# A nanobody against an archaeal DUF5611 protein

The target was an archaeal protein of the DUF5611 family, or possibly one domain of it. Its site was mostly helical, with one stretch presenting a methionine, a tyrosine and small polar residues, and another rich in lysine and arginine.

Target sequence: MKFDIKRGHGSSLEGDGLRKLMQDILGPVKEKDDGTLVTSFGATTQFEVKMLSKTVLSVVSESDKKASPEAMGESSKKYNKFMEAATGFNSKERTKRLKKKAKDGKL

Starting nanobody: QVQLVESVGGLVQPGDSLRLSCAASGPISRNTIMAWFRQVPGKEREFVSHITEFGDINYADSVEGRFTISRDSAKRTVYLQMNTLAPEDTAAYYCAAYDLLDWEGDSESSVDSWGQGTLVTVSS

The predicted pose of the binder on its target:
């Protein structure tokens, strides 16, 4: 899934910025050969993040379908905190942007 | 259309935790938003939290940090974990579903389907 990054915010993620942000909020980070950063947290078994441009963040996640509600709650809390910090958009702004992508057939 | 069935609520003490669940049946799409609302007697139904199919979450300011919404896509179930409950959290809690395409904000006018509601009482 591709998410918008607020104009001017993406420079904070360049270099080690995205890796440090993931480590601070989500947990220990590994890097794939193509530069994709990978972590896990709560019910989220695989969380892959890559900065595609200064304004586009790629996020792919997989979850344990049998996780407890507690683990799912941890995943939800950490995801929201990370996404706001990474994109510069709060959850309401992200939902509005998702609605626009859905209307445009770009989801 | 989508049918929603909440778990049984309860009577708890201040500071307690309680978990609600809501099972959904019928058509769920990538555009479906699952939500919790609540109604204190004599007041309008108010937004508590929502979760999208992409995992994006919103909370009412009054519950953020204490309540957690989560979702199990395989079971078509949404949960509300309520921690540090206080008497002001006493209300009928409703599961709700609405469409991202019609989303104009988290208000009851956006809701397409409601559950029957379940009572949560926090003793004073």
């Amino acid at each position: 899934m591709k998410f918008d990054i607020k104009r001017g915010h993406g420079s904070s993620l360049e270099g080690d910025g995205l890796r440090k942000l993931m480590q601070d909020i989500l947990g220990p980070v590994k890097e794939k050969d193509d530069g994709t950063l990978v972590t896990s947290f709560g019910a989220t078994t695989q969380f892959e993040v890559k900065m595609l441009s200064k304004t586009v963040l790629s996020v792919v996640s997989e979850s344990d379908k049998k996780a407890s509600p507690e683990a799912m709650g941890e995943s939800s809390k950490k995801y929201n905190k990370f996404m706001e910090a990474a994109t510069g958009f709060n959850s309401k702004e992200r939902t509005k942007r998702l609605k626009k992508k859905a209307k445009d057939g770009k989801l | 259309q989508v049918q929603l069935v909440e778990s049984v609520g309860g009577l708890v003490q201040p500071g307690d935790s309680l978990r609600l669940s809501c099972a959904a049946s019928g058509p769920i799409s990538r555009n479906t938003i699952m939500a919790w609302f609540r109604q204190v007697p004599g007041k309008e139904r108010e937004f508590v939290s929502h979760i999208t199919e992409f995992g994006d979450i919103n909370y009412a300011d009054s519950v953020e940090g204490r309540f957690t919404i989560s979702r199990d896509s395989a079971k078509r179930t949404v949960y509300l974990q309520m921690n540090t409950l206080a008497p002001e959290d006493t209300a009928a809690y409703y599961c709700a579903a609405y469409d991202l395409l019609d989303w104009e904000g988290d208000s009851e006018s956006s809701v397409d389907s409601w559950g029957q509601g379940t009572l949560v009482t926090v003793s004073s």

Residues are numbered sequentially along each chain, without an antibody numbering scheme. All structures and binding outcomes were computed, and none was measured at the bench. Each mutant was made from, and compared with, the best design so far, called the incumbent.

At the start, the nanobody's CDR2 loop lay against target Tyr79, Asn80 and Ser91, CDR3 followed the helix from Thr95 to Lys103, and framework residues covered target Pro69 and Met72.

## The tip of CDR2 and target Tyr79

The first mutant combined F54T, D56Y and L100T. Phe54 had rested on target Met1, Leu98 and Leu107, Asp56 had touched Tyr79 and formed a salt bridge with Arg94, and Leu100 had lain against Leu98 and Lys99. Binding was predicted to be far weaker, and no reliable placement emerged. Shrinking both hydrophobic neighbours of target Leu98 was a plausible cause, though inseparable from the loss of the aspartate.

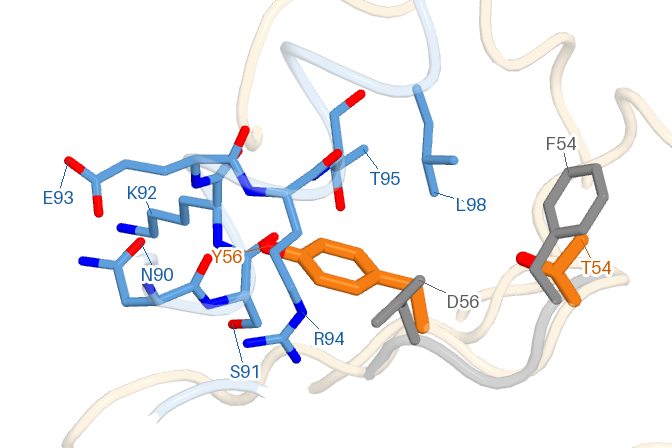
D56Y and F54T are overlaid on the earlier pose near target Arg94, Thr95 and Leu98, with old side chains gray, new ones orange and target residues blue. Dashes in these pictures mark polar contacts in a single prediction; the description keeps to bonds found in a majority of the models.

G55L replaced a glycine that only grazed target Tyr79. This mutant was predicted to bind more tightly and became the incumbent. Leu55 packed against target Val59, Ser61 and Tyr79, and its backbone hydrogen-bonded to Tyr79. Covering this largely nonpolar patch apparently outweighed the loss of the Asp56 salt bridge.

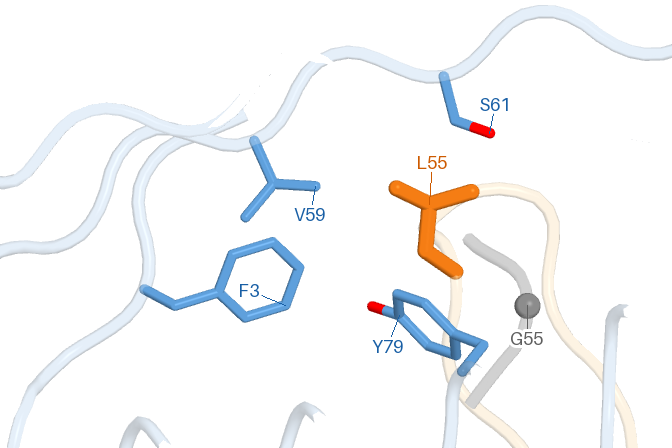
G55L is shown with target Phe3, Val59, Ser61 and Tyr79.

L55Y then exchanged that leucine, with its hold on target Val59, Ser61 and Tyr79, for an aromatic residue. The prediction was for much weaker binding. Tyr55 kept every contact except Val59, a difference that hardly explained so large a drop.

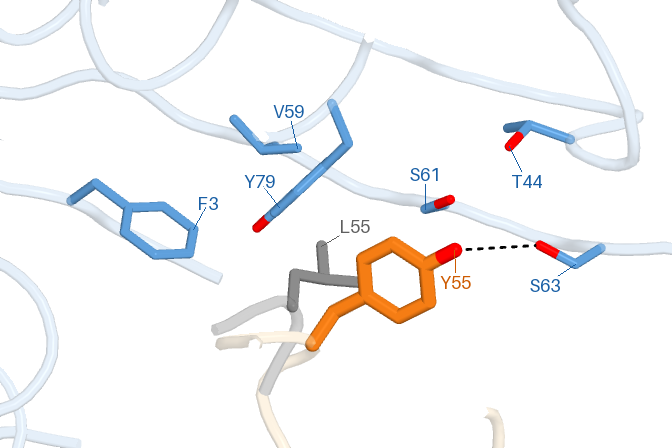
L55Y is shown with target Val59, Ser61 and Tyr79.

L55Y was next paired with F54G, which removed the ring lying on target Met1, Leu98 and Leu107. The pair was predicted to bind far more weakly. Gly54 merely brushed Met1, and Tyr55 scarcely reached Ser61 and Tyr79. The loop had lost much of its packing, but since L55Y had already fared badly alone, the glycine's share was unclear.

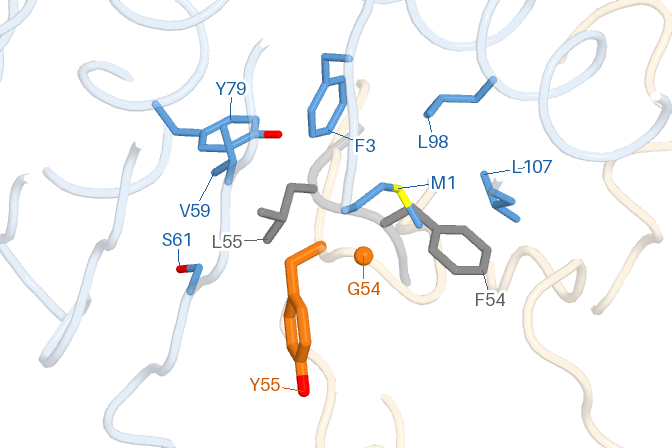
L55Y and F54G are shown with target Met1, Tyr79, Leu98 and Leu107.

## CDR2 along target Asn80 and Ser91

N31I, I57T and G105D came together. Asn31 had been at the fringe of target Ala102 and Leu107, Ile57 by now only skimmed Asn80 and Ser91, and Gly105 had no lasting contact. With tighter binding predicted, all three changes passed into the incumbent. Thr57 hydrogen-bonded through its backbone to target Asn80 and Ser91 and through its side chain to Asn80, while Ile31 and Asp105 stayed peripheral. The backbones of Phe54 and Leu55 now bonded to target Tyr79 and Asn80, respectively. A hydroxyl plausibly suited this polar spot, although the combination did not establish which change mattered.

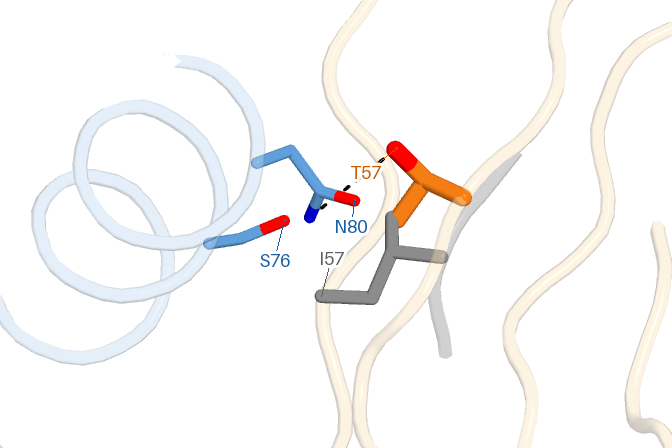
I57T is shown with target Ser76 and Asn80.

The next changes were D56E, N58A and L101E. Asp56 was again paired with target Arg94 and touched Leu98, Asn58 hydrogen-bonded to Ser91 and the Lys92 backbone, and Leu101 lay on Ala102 and Lys103. Predicted binding fell steeply. Glu56 preserved the salt bridge, but neither Ala58 nor Glu101 held a steady contact, suggesting that one ion pair could not make up for two vacated positions.

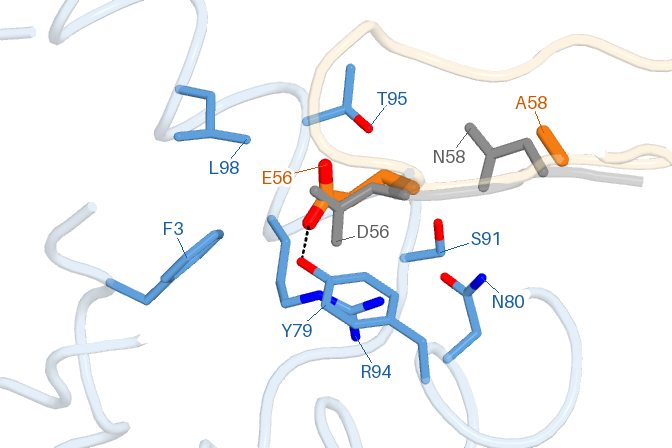
D56E and N58A are shown with target Tyr79, Ser91 and Arg94.

R30Y and L55R replaced an arginine bonded to the backbone of target Leu107 and the leucine on Tyr79. The mutant was predicted to bind more weakly. Tyr30 packed on Leu107 without the hydrogen bond, while Arg55 kept the leucine's contacts and added a bond to Ser61. Either the lost bond or a charge beside a nonpolar patch could have been responsible.

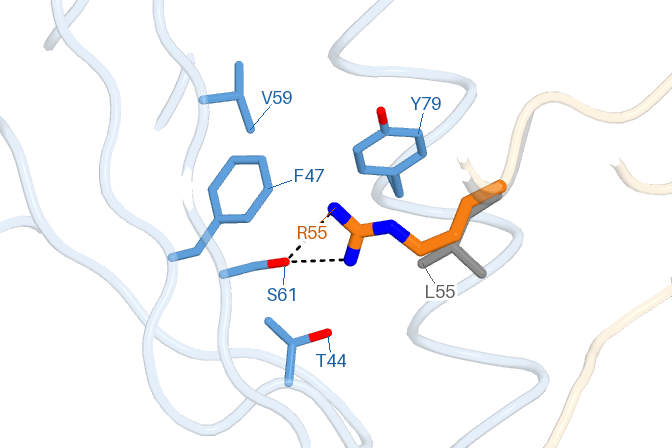
L55R is shown with target Val59, Ser61 and Tyr79.

H50S and N58L altered two hydrogen-bonding residues, His50 at target Thr95 and Asn58 at Ser91 and Lys92. Predicted binding was essentially unchanged, and the incumbent stayed. Ser50 no longer reached the target, whereas Leu58 packed against Ser91 and Lys92. Those hydrogen bonds thus seemed dispensable, perhaps because nonpolar contact stood in for them.

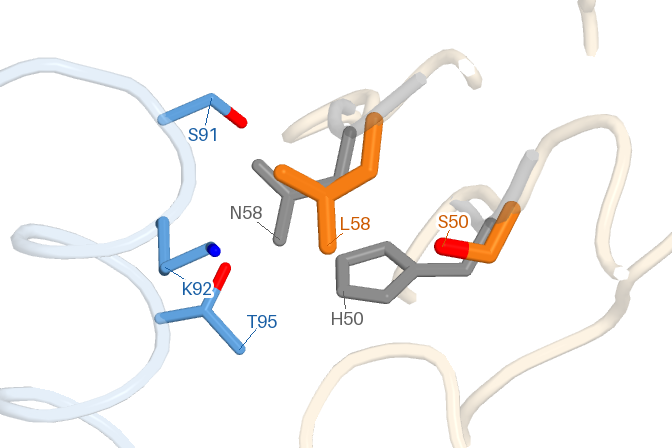
N58L and H50S are shown with target Ser91, Lys92 and Thr95.

N58S shortened the same asparagine, alongside Y59M at a tyrosine that only grazed target Ser76. Weaker binding was predicted. Ser58 was left just brushing Ser91, Met59 made no lasting contact, and Thr57 lost its backbone bond to Ser91. Serine may have been too small to support this part of the loop, though the methionine could also have contributed.

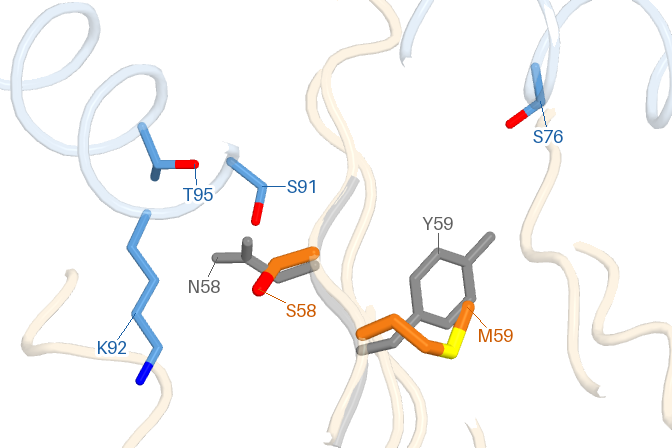
N58S and Y59M are shown with target Ser76, Ser91 and Lys92.

T57L, N58T and W103Y changed the two residues bonded to target Asn80 and Ser91, plus a tryptophan spread over Lys92, Thr95 and Lys96. This mutant was predicted to bind much more weakly, and its pose shifted. Thr58 still bonded to Ser91, but Leu57 made only glancing contacts and Tyr103 missed Lys92. Losing the hydrogen bonds at position 57 may have loosened the fit.

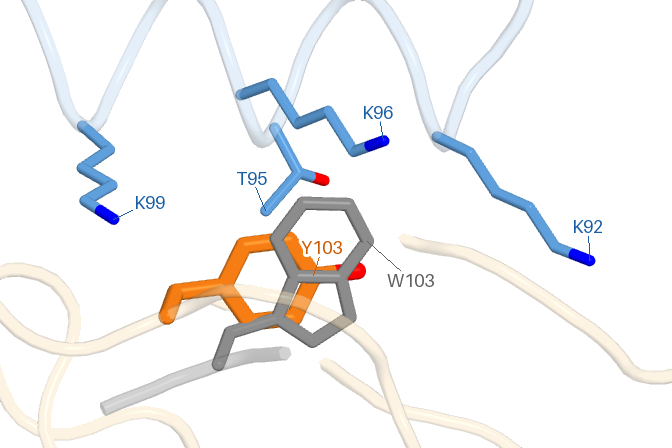
W103Y is shown with target Lys92, Thr95, Lys96 and Lys99.

## The CDR2 loop between target Tyr79 and Arg94

L55F joined D56E and N58A, at residues that had engaged target Tyr79, Arg94 and Ser91, respectively. Here too, far weaker binding was predicted. Phe55 left Tyr79 for Met72, Glu56 kept the salt bridge, and Ala58 was almost out of reach of Ser91. Both mutants containing D56E and N58A had now fared poorly, casting suspicion on that pair without separating its members.

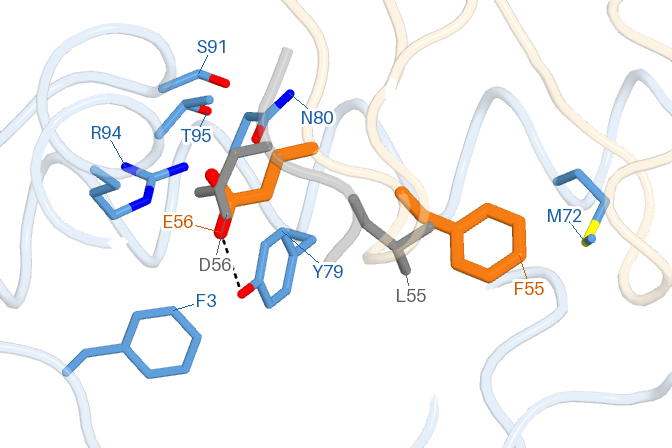
D56E and L55F are shown with target Met72, Tyr79 and Arg94.

L55Y was tried alone in the present incumbent, where Leu55 packed on target Tyr79 and its backbone bonded to Asn80. The result was a large predicted loss of binding. Tyr55 made only slight contact with Tyr79 and lacked the backbone bond, suggesting that the ring did not seat well in this background.

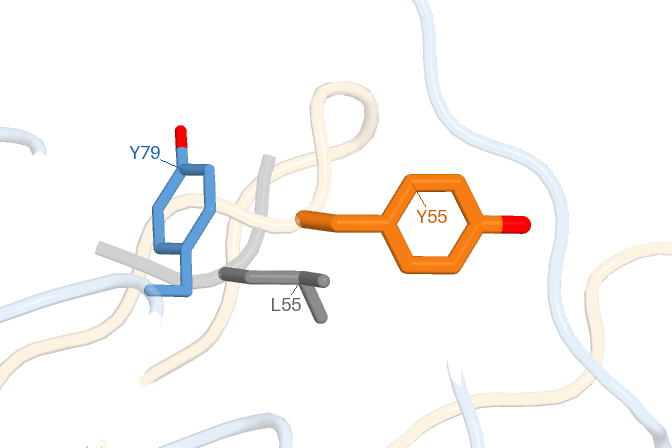
L55Y is shown beside target Tyr79.

F54Y, D56L and Y59F altered the ring on target Met1, Leu98 and Leu107, the partner of Arg94, and the tyrosine near Ser76. Together they were predicted to weaken binding greatly. Tyr54 kept its packing but lost the backbone bond to Tyr79, and Phe59 remained marginal. Leu56 lay against target Phe3, Arg94, Thr95 and Leu98, but this added packing may have been a poor exchange for the polar interactions.

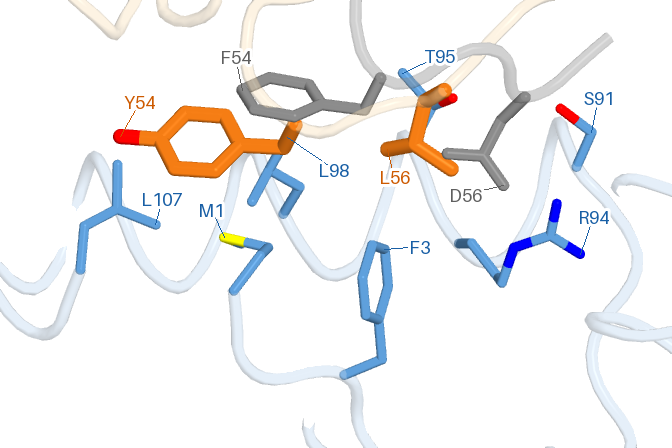
D56L and F54Y are shown with target Met1, Phe3, Arg94 and Leu98.

## CDR3, the lysine-rich helix and the neighbouring loops

L100S, W103S and D105Y all fell in CDR3. Leu100 had covered target Leu98 and Lys99, Trp103 had spanned Lys92, Thr95 and Lys96 with a backbone bond to Lys99, and Asp105 had grazed Lys92. Predicted binding was far weaker, with no dependable pose. Lysine side chains offer long nonpolar stems, which two serines probably could not cover.

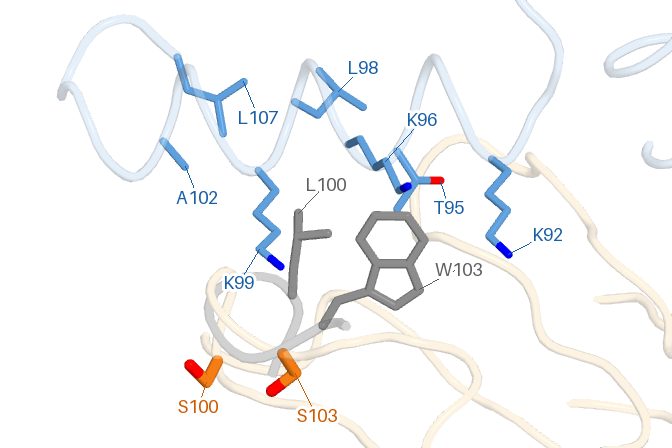
W103S and L100S are shown with target Thr95, Lys96, Leu98 and Lys99.

In CDR2, T57I restored the original isoleucine in place of the threonine bonded to target Asn80 and Ser91. The reversion was predicted to bind much more weakly. Ile57 packed on Ser76 and kept just the backbone bond to Asn80, while Leu55 lost its own bond to that residue. Both side chains are beta-branched, so this single change pointed to the hydroxyl as the valuable feature.

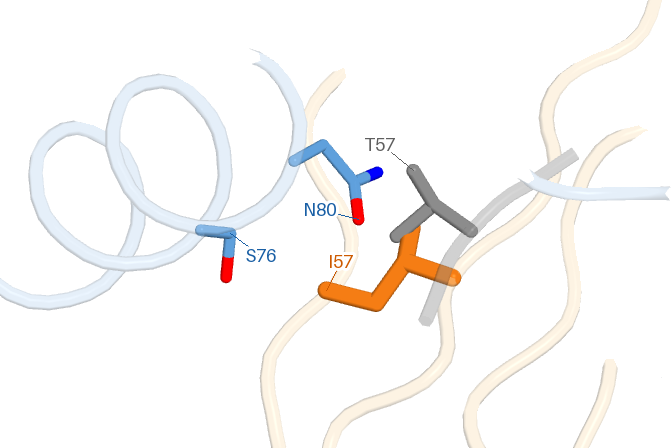
T57I is shown with target Ser76 and Asn80.

L100R put a positive charge where leucine had met target Leu98 and Lys99. Much weaker binding was predicted, and the nanobody could not be placed with confidence. Arginine probably disturbed the hydrophobic contact and was repelled by the basic helix. All three mutants that removed Leu100 had lacked a reliable pose.

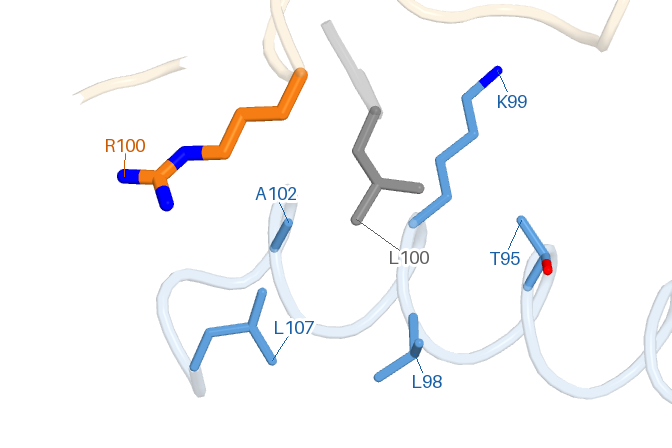
L100R is overlaid on the earlier pose beside target Leu98, Lys99 and Ala102.

M34L, at a CDR1 methionine with no steady target contact, was combined with L55Y, at the leucine touching target Tyr79 and Asn80. The pair was predicted to bind more tightly and became the incumbent. Tyr55 now packed on Tyr79 and kept the backbone bond to Asn80, while Leu34 stayed off the target. L55Y alone had fared badly in the same background, so M34L made the difference. Position 34 usually faces a nanobody's core and may have adjusted how the loops sat, but the contacts revealed no mechanism, and M34L was never tested alone.

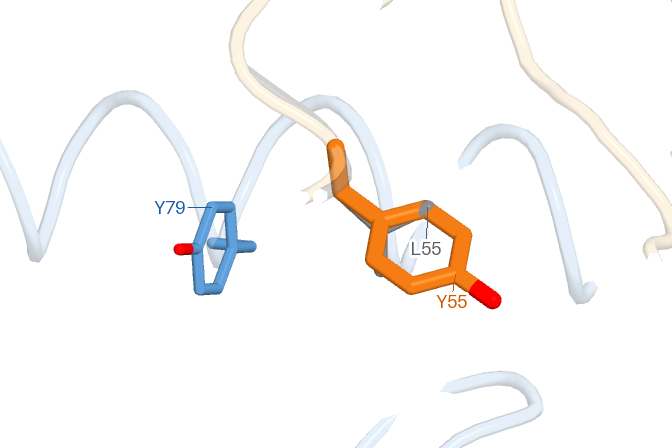
L55Y is shown next to target Tyr79.

L101D introduced an acid where leucine had rested on target Ala102 and Lys103. The mutant was predicted to bind more weakly. Asp101 only brushed Lys99, Ala102 and Lys103 and formed no salt bridge. As with Glu101 earlier, a negative charge near lysines seemed a poor substitute for nonpolar packing.

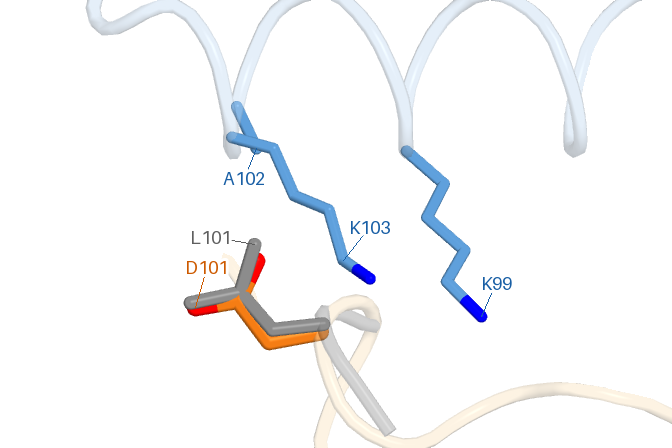
L101D is shown with target Lys99, Ala102 and Lys103.

## What the target wants from a binder

The best design overall carried N31I, M34L, G55Y, I57T and G105D. It was predicted to bind far more tightly than the starting nanobody, with a confidently modelled interface.

Final nanobody: QVQLVESVGGLVQPGDSLRLSCAASGPISRITILAWFRQVPGKEREFVSHITEFYDTNYADSVEGRFTISRDSAKRTVYLQMNTLAPEDTAAYYCAAYDLLDWEDDSESSVDSWGQGTLVTVSS

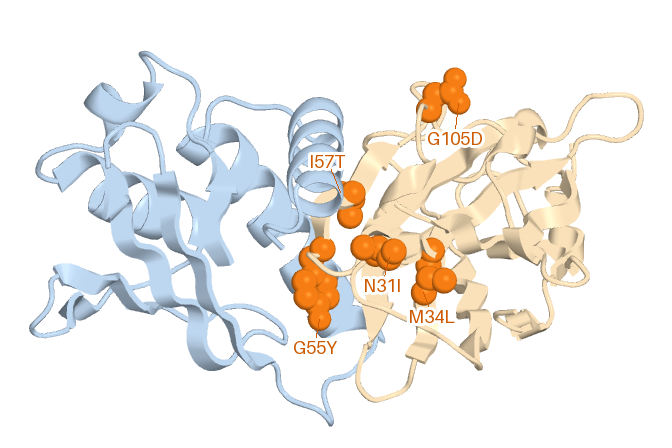
The final complex is shown with the target pale blue, the binder pale orange and side chains that differ from the start as orange spheres.

The predictions favored hydrophobic cover along the target's basic helix: leucine at binder position 100 on Leu98 and Lys99, and another at 101 on Ala102 and Lys103. Phe54 and Trp103 extended that cover, although neither was changed alone. In CDR2 they favored threonine at 57, bonded to target Asn80, and a side chain at 55 that packed on target Tyr79, either leucine or, only when Leu34 accompanied it, tyrosine.

The best design also retained salt bridges from Asp56 to target Arg94 and from Glu104 to Lys99, along with framework contacts on target Pro69 and Met72, though their separate worth was not tested. The predictions argued against charges at binder positions 100 and 101 and purely nonpolar residues at 57, and, less firmly, against shrinking the side chains at 54, 58 or 103.